# Mutating a helical minibinder against a DUF1330 protein

The target was a DUF1330 domain-containing protein from Citrobacter sp. C1, and the sequence used may represent a single domain of it.

Target sequence: MFKKNLLVVLTACTLIFTSAAPAHSVEVTSHAYVIANYDIKDPTIYQKYKDVAGPLVQKYNGKVTVFNESVKAKEGRPHSLFAIAEFPSIEYAERFYNSPEYTAVKKLRVASTDGWVIITKGN

The site was a helical surface formed by target residues from Thr44 to Lys59 and from Asn98 to Leu108, with a mixture of charged, polar and nonpolar side chains.

Starting minibinder, 66 residues: NSDEKERKEFLAAARKFLEKYFDDKDDIEEIVRSFEEAIKEDPEAFPEYKELFAKIMKIFEDAASQ

Predicted starting complex, target first:
């Protein structure tokens, strides 16, 4: 349960790969996706999450490729909000999700929504 | 040694600060463990993790003022 508030500008802390290119081979890896489907229960708290989560995805080398607060259900009973953050690999997606920043910030999402989040490799 | 003591003191202070904003002890411990594991994985980055925690606390402080 979250009883208090937030707001931050997170300075980009880039994971610095060594500049020793091309000292190691470039391996082609599948992109990975953090996928979310949930209903917003507390819009005020959720907005604070939204303001910080986007920049945090970018800090961890991802990008939000889908964000829709009111999806059109074709079959089943999905929640209304659907979001996808794309990362260069499963390792990047896991690094974002398990980061100290996101571990703290995601509590705002959990407190303000009902639904699910998954991580999956792409093709 | 003093590095281990300093890390323990940081984590204790972080826990105490988070108690201002979270009722659920499991949520607090999940955050604290995430910092502990990050520092263990890269001990030389401890100063950066302290700075990062401060930025996150700014998030929670600003939210509390809404």
């Amino acid at each position: 349960m979250f009883k208090k508030n937030l707001l931050v500008v997170l300075t980009a802390c880039t994971l610095i790969f060594t500049s020793a290119a091309p000292a190691h081979s470039v391996e082609v890896t599948s992109h990975a996706y953090v996928i979310a489907n949930y209903d917003i229960k507390d819009p005020t708290i959720y907005q604070k999450y939204k303001d910080v989560a986007g920049p945090l995805v970018q800090k961890y080398n991802g990008k939000v490729t889908v964000f829709n607060e009111s999806v059109k259900a074709k079959e089943g009973r999905p929640h209304s909000l659907f979001a996808i953050a794309e990362f260069p690999s499963i390792e990047y997606a896991e690094r974002f999700y398990n980061s100290p920043e996101y571990t703290a910030v995601k509590k705002l999402r959990v407190a303000s929504t009902d639904g699910w989040v998954i991580i999956t490799k792409g093709n | 040694n003093s590095d281990e003591k300093e890390r323990k003191e940081f984590l204790a202070a972080a826990r105490k600060f988070l108690e201002k904003y979270f009722d659920d002890k499991d949520d607090i411990e999940e955050i604290v463990r995430s910092f502990e594991e990050a520092i263990k994985e890269d001990p030389e980055a401890f100063p950066e993790y302290k700075e990062l925690f401060a930025k996150i606390m700014k998030i929670f402080e600003d939210a509390a003022s809404q």

All structures and binding changes described here were computed by a model, not measured. Each variant was built on the best design so far, called the template, and compared with it.

## Variant 1: I56F and A63R

Binder Ile56 and Ala63, in helix 3, were both enlarged. Neither had assignable contacts, because the starting design could not be placed reliably on the target. Introducing I56F and A63R lowered the predicted affinity. The variant's placement was also uncertain, so contacts could not explain the loss.

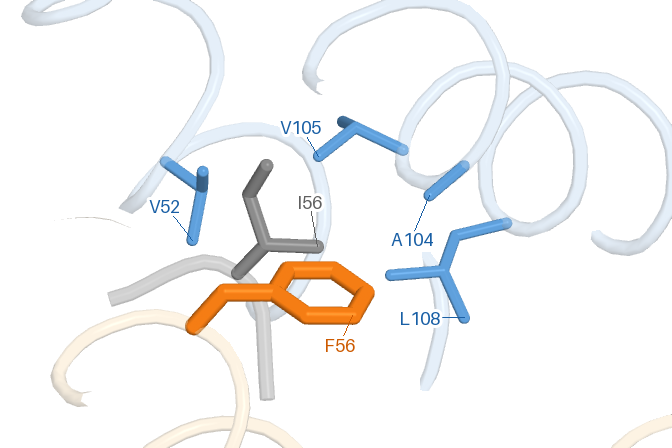
I56F with target Val52, Ala104, Val105 and Leu108, the old binder laid onto the new pose; close-ups show the old side chain in gray, the new one in orange and target residues in blue. These views use one predicted model apiece and draw its polar contacts as dashes; the description keeps to bonds found in a majority of the models.

## Variant 2: F35Q and A63S

Polar residues replaced binder Phe35 in helix 2 and Ala63 in helix 3, neither of which had a defined partner. This variant was dropped, as it was predicted to bind worse. Losing nonpolar surface may have hurt, but no dependable complex supported that idea or separated the two mutations.

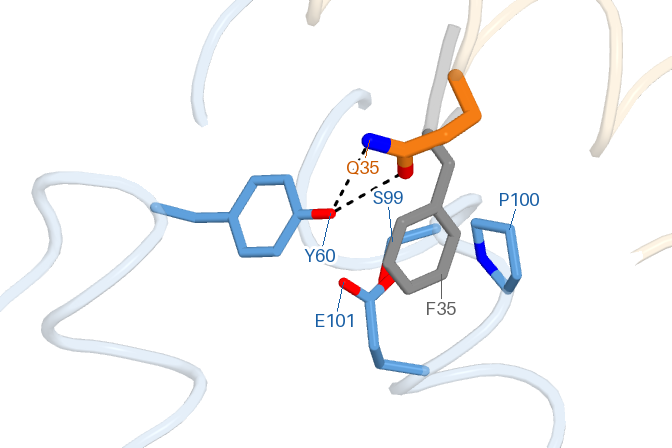
F35Q with target Tyr60, Ser99, Pro100 and Glu101, the old binder laid onto the new pose.

## Variant 3: K58F and D62A

Binder Lys58 and Asp62, charged helix 3 residues without established contacts, became nonpolar. After these mutations, predicted affinity was about level with the template. The binding mode remained unresolved, and neither mutation was kept.

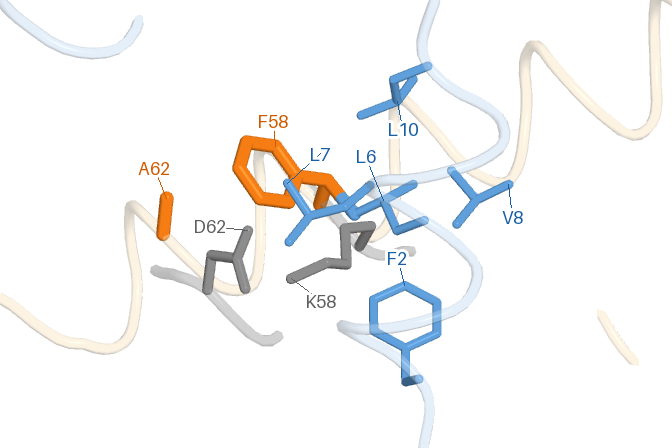
K58F and D62A with target Phe2, Leu6, Leu7, Val8 and Leu10.

## Variant 4: E30L

Binder Glu30 in helix 2, also without a known partner, traded its negative charge for a hydrophobic leucine. Predicted affinity following E30L turned out lower, and the template stayed. With neither design reliably docked, the cause remained open.

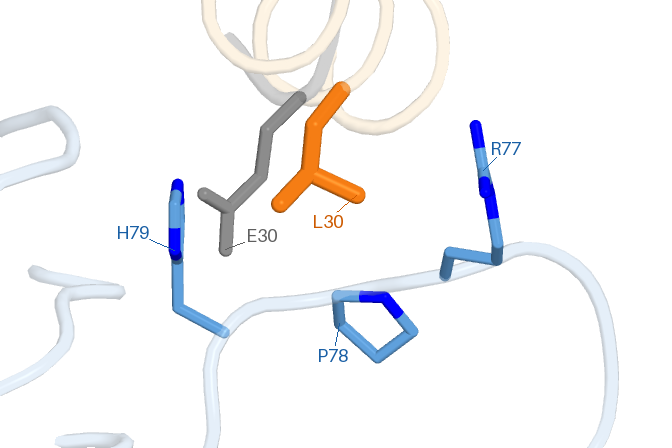
E30L with target Arg77, Pro78 and His79, the old binder laid onto the new pose.

## Variant 5: A64H

Histidine replaced binder Ala64, near the end of helix 3, where no contacts could be assigned. Against the template, A64H was logged as about equivalent in predicted binding and was not kept. His64 made no consistent contact with the target, which fitted the neutral result.

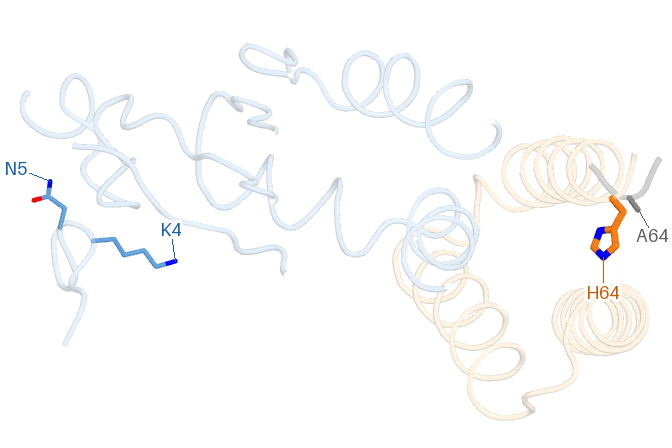
A64H with target Lys4 and Asn5.

## Variant 6: S34A and I56V

Binder Ser34 in helix 2 lost its hydroxyl, and Ile56 in helix 3 was shortened by one carbon. Neither had defined contacts in the template. Introducing S34A and I56V raised the predicted affinity, and this variant became the template.

The binder now had a well-defined position, with Ala34 against target Pro100 and Thr103, and Val56 against target Glu101 and Ala104. Alanine favors helices and suits a close nonpolar contact, while valine may have let helix 3 sit nearer the target. That would agree with the loss when the bulkier Phe56 was present, although none of these mutations was tested alone.

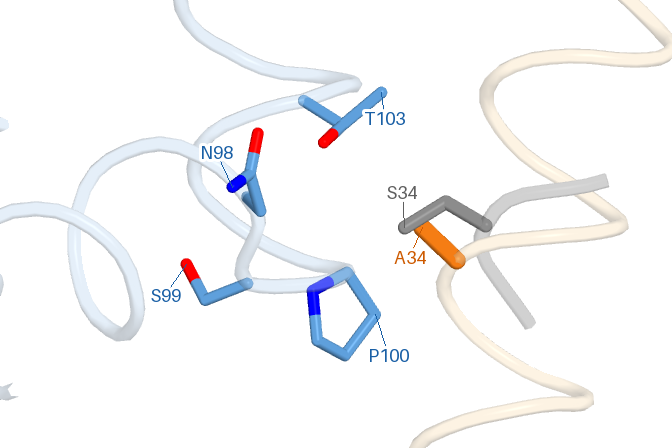
S34A with target Asn98, Ser99, Pro100 and Thr103.

## Variant 7: D3T and A63V

Binder Asp3 in helix 1, which had no lasting target contact, became threonine. Ala63 in helix 3, which rested on target Lys48, became valine. The variant was a keeper, predicted to bind better, and both mutations entered the template.

Thr3 likewise found no partner, whereas Val63 reached target Ile45 as well as Lys48. Added hydrophobic packing seemed the likelier cause, consistent with the losses in pairs containing the polar Arg63 or Ser63, but a contribution from D3T could not be excluded.

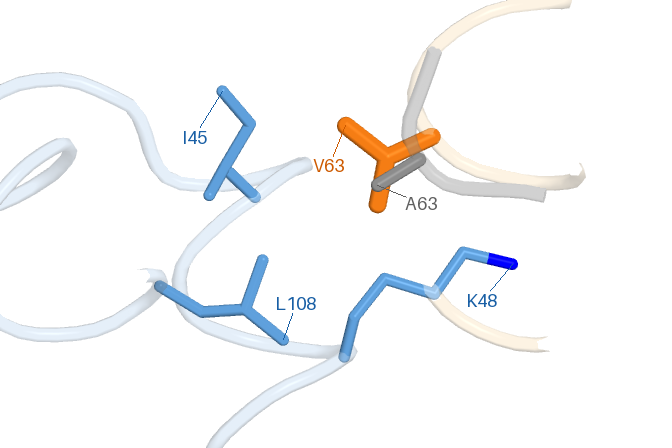
A63V with target Ile45, Lys48 and Leu108.

## Variant 8: I31Y

Tyrosine replaced binder Ile31 in helix 2, which lay against target Thr103, Ala104 and Lys107. After I31Y, the binder showed a large loss in predicted affinity relative to the template, and the mutation was discarded. The model could no longer place the binder reliably. The bulky phenol ring probably did not fit the space that isoleucine had filled.

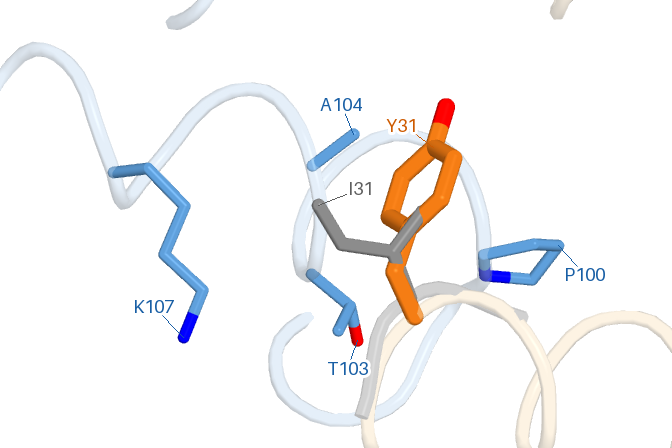
I31Y with target Pro100, Thr103, Ala104 and Lys107, the variant laid onto the template's pose.

## Variant 9: I59A

Binder Ile59 in helix 3, which packed against target Val52, was cut back to alanine. Modelled affinity following I59A came out lower, so isoleucine stayed. Ala59 only grazed target Val52 and Leu108. Binder Asp62 gained packing and a salt bridge with target Lys48, but this apparently did not make up for the diminished hydrophobic contact.

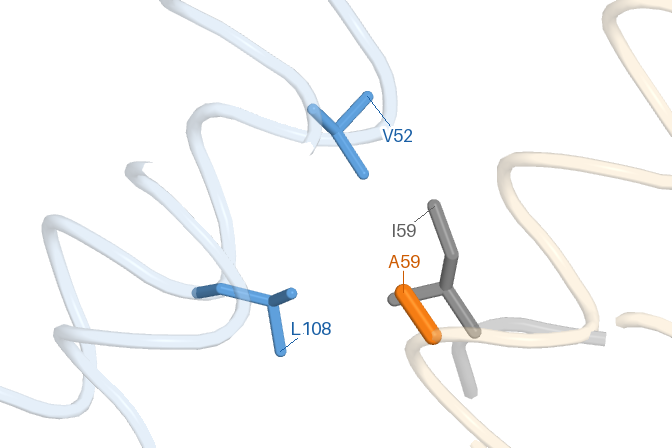
I59A with target Val52 and Leu108.

## Variant 10: F35K and F60L

Binder Phe35 in helix 2, which covered target Pro100, became lysine. Phe60 in helix 3, which met target Ala104 and Leu108, became leucine. Against the template, the pair was logged as far worse in predicted binding and rejected. No dependable binding mode remained. Removing both rings probably stripped away important nonpolar packing, though the share of each was unknown.

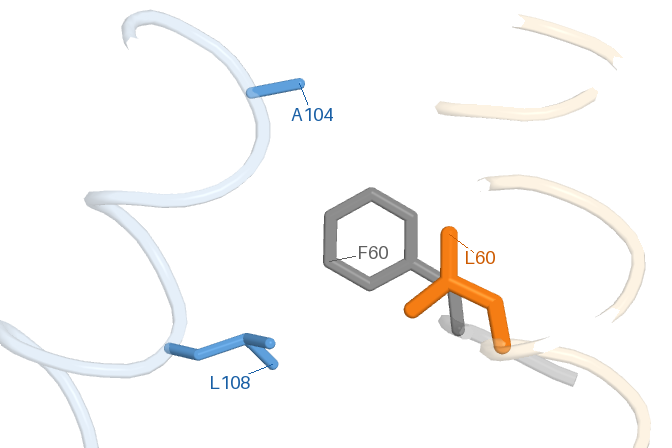
F60L with target Ala104 and Leu108, the variant laid onto the template's pose.

## Variant 11: F35L

Binder Phe35, the helix 2 ring on target Pro100, was changed alone to leucine. Introducing F35L sharply lowered the predicted affinity, and phenylalanine was retained. The binder's placement again became uncertain, suggesting that hydrophobicity alone was insufficient here. A flat aromatic face stacks well on proline, and this one may also have supported the binder's own core.

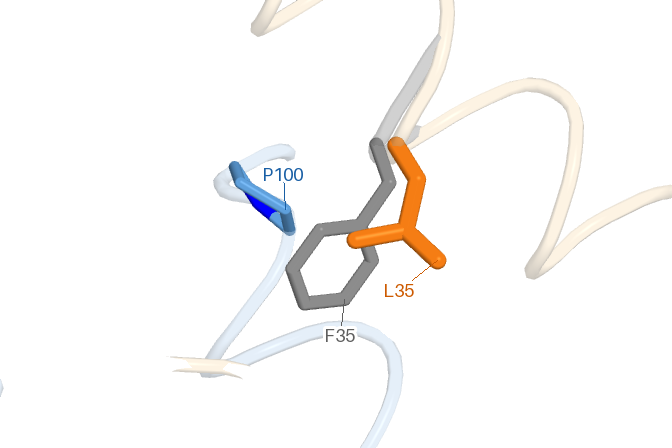
F35L with target Pro100, the variant laid onto the template's pose.

## Variant 12: I31Q

Glutamine replaced binder Ile31, the helix 2 contact for target Thr103, Ala104 and Lys107. The I31Q variant was dropped, being predicted to bind far worse. It had no settled position on the target. Burying an amide without hydrogen-bond partners is costly, and together with I31Y this suggested a need for a compact, nonpolar side chain.

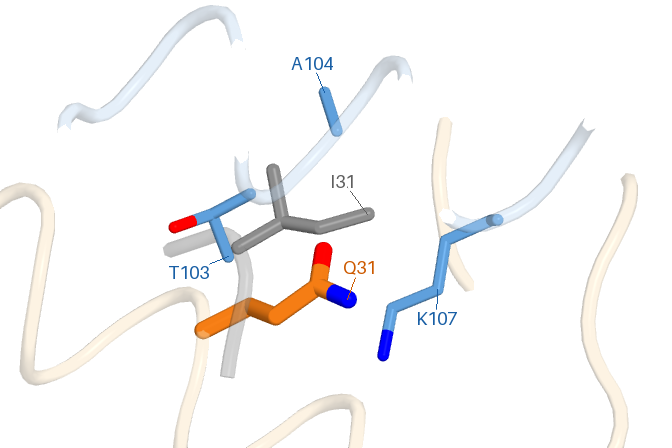
I31Q with target Thr103, Ala104 and Lys107, the variant laid onto the template's pose.

## Variant 13: E30K and F35L

In helix 2, binder Glu30 became lysine and Phe35 became leucine. Glu30 had touched target Thr103 and formed salt bridges with Lys106 and Lys107, while Phe35 had covered target Pro100. After both mutations, predicted affinity fell far below the template's, and neither was kept.

The complex was poorly defined. A positive charge facing the target's lysines would be expected to repel them, but F35L alone had already caused a large loss, so the cost of E30K could not be isolated.

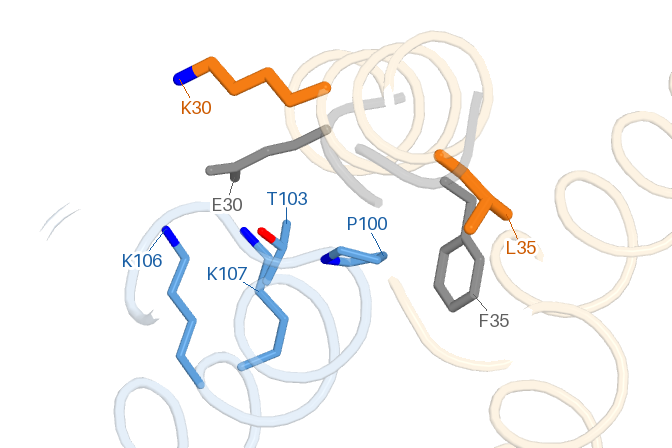
E30K and F35L with target Pro100, Thr103, Lys106 and Lys107, the variant laid onto the template's pose.

## Variant 14: F22M

Binder Phe22, a loop residue leaning on target Lys107, became methionine. Computed affinity following F22M turned out much lower, and the template was unchanged. The variant could not be docked with confidence. A flexible methionine may have been a poor substitute for a rigid ring, either along the lysine's hydrocarbon stem or in bracing the loop.

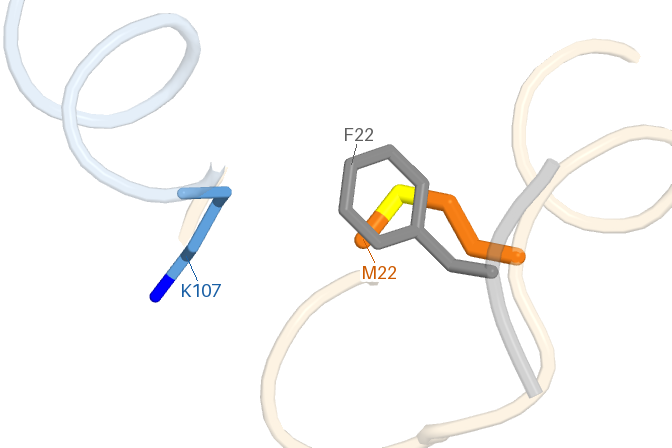
F22M with target Lys107.

## Variant 15: A38G

Binder Ala38 in helix 2, whose methyl group touched target Pro100, became glycine. The comparison with the template put A38G far behind in predicted binding, and it was set aside. Gly38 had no persistent target contact. Both the missing methyl and glycine's tendency to loosen helices could have contributed.

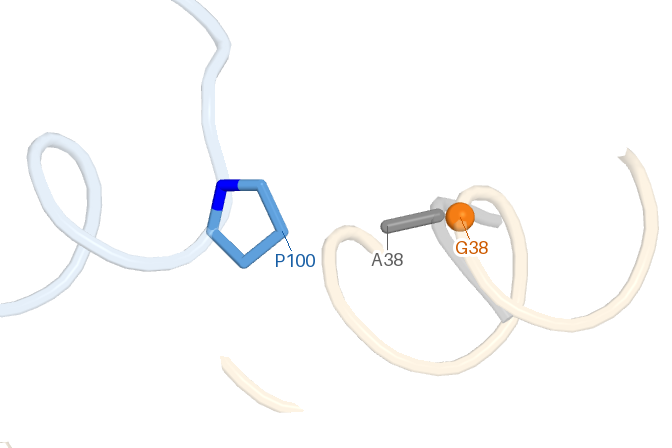
A38G with target Pro100.

## Variant 16: L52S

Binder Leu52 in helix 3, which lay against target Glu101, became serine. Introducing L52S greatly raised the predicted affinity, and the variant became the template.

Ser52 still touched target Glu101 and now formed hydrogen bonds with it and with target Lys59, while binder Ile31 lost its contact with target Lys107. The likely benefit was a better chemical match: leucine could only shield the charged groups from water, whereas a small hydroxyl could bond with them.

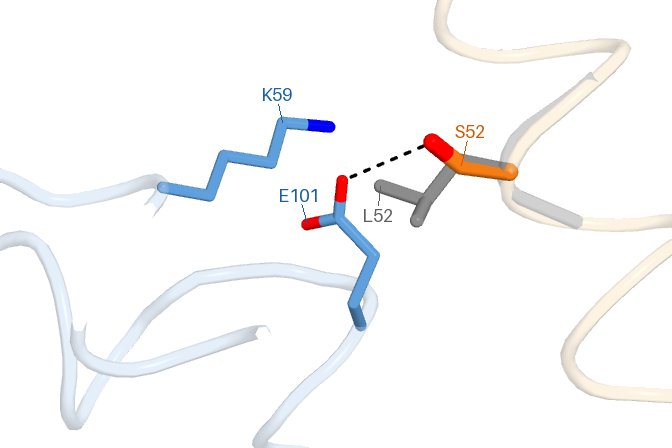
L52S with target Lys59 and Glu101, the old binder laid onto the new pose.

## Variant 17: F17D

Aspartate replaced binder Phe17 in helix 1, which made no consistent target contact. The F17D variant was kept, as it was predicted to bind better. Asp17 did not engage the target either, but binder Ile31 regained target Lys107 and binder Val63 picked up target Leu108. The effect appeared indirect, perhaps through shifted helices or added negative charge suiting a lysine-rich site; the contacts did not establish the cause.

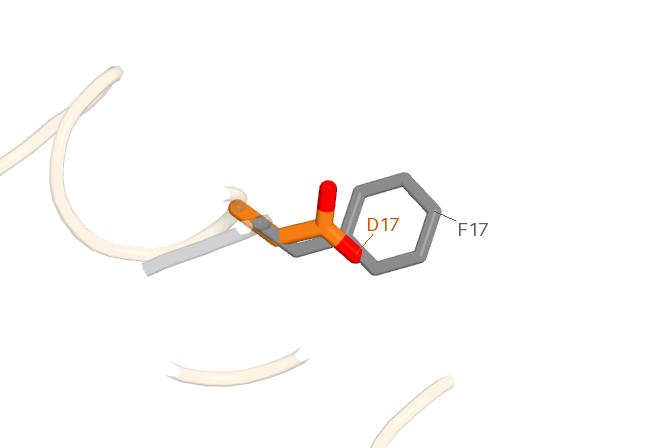
F17D, with no target residue close enough to be drawn.

## The resulting design

Variant 17 was the best design overall, carrying D3T, F17D, S34A, L52S, I56V and A63V. It was predicted to bind far better than the starting design, with a confidently modelled interface.

Final sequence: NSTEKERKEFLAAARKDLEKYFDDKDDIEEIVRAFEEAIKEDPEAFPEYKESFAKVMKIFEDVASQ

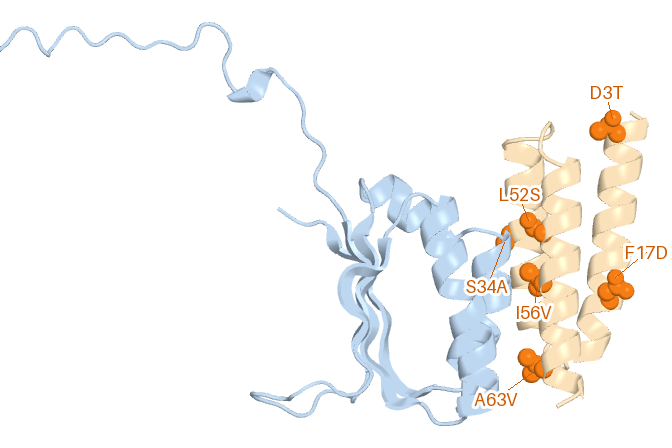
The whole final complex, with the target in pale blue, the binder in pale orange and side chains that differ from the start as orange spheres.

## What this target wants from a binder

The predictions favored two binder helices fitted closely against the target helix spanning Pro100 to Leu108. Target Pro100 was surrounded by small residues, binder Ala34 and Ala38, and aromatic ones, Phe35 and the untested Tyr49. A compact hydrophobe, binder Ile31, suited target Thr103 and Ala104, and a ring at binder position 22 was preferred beside target Lys107.

Along helix 3, the favored design used branched nonpolar side chains: Val56 on target Ala104, Ile59 on target Val52, and Val63 on target Lys48 and Leu108. Binder Phe60 covered target Ala104 and Leu108. Of these positions, only 59 was tested alone.

At the charged edges, the predictions favored polar partners, most clearly a small hydrogen-bonding residue at binder position 52 facing target Glu101. Acids also appeared well placed, with binder Glu30 bridging to target Lys106 and Lys107 and the untested Asp27 to Lys107. Away from the interface, aspartate was preferred to phenylalanine at binder position 17.

The binder changes to avoid, by these predictions, were bulky or polar residues at 31, loss of the ring at 22 or 35, glycine at 38, truncation at 59, and a hydrophobic leucine at 52.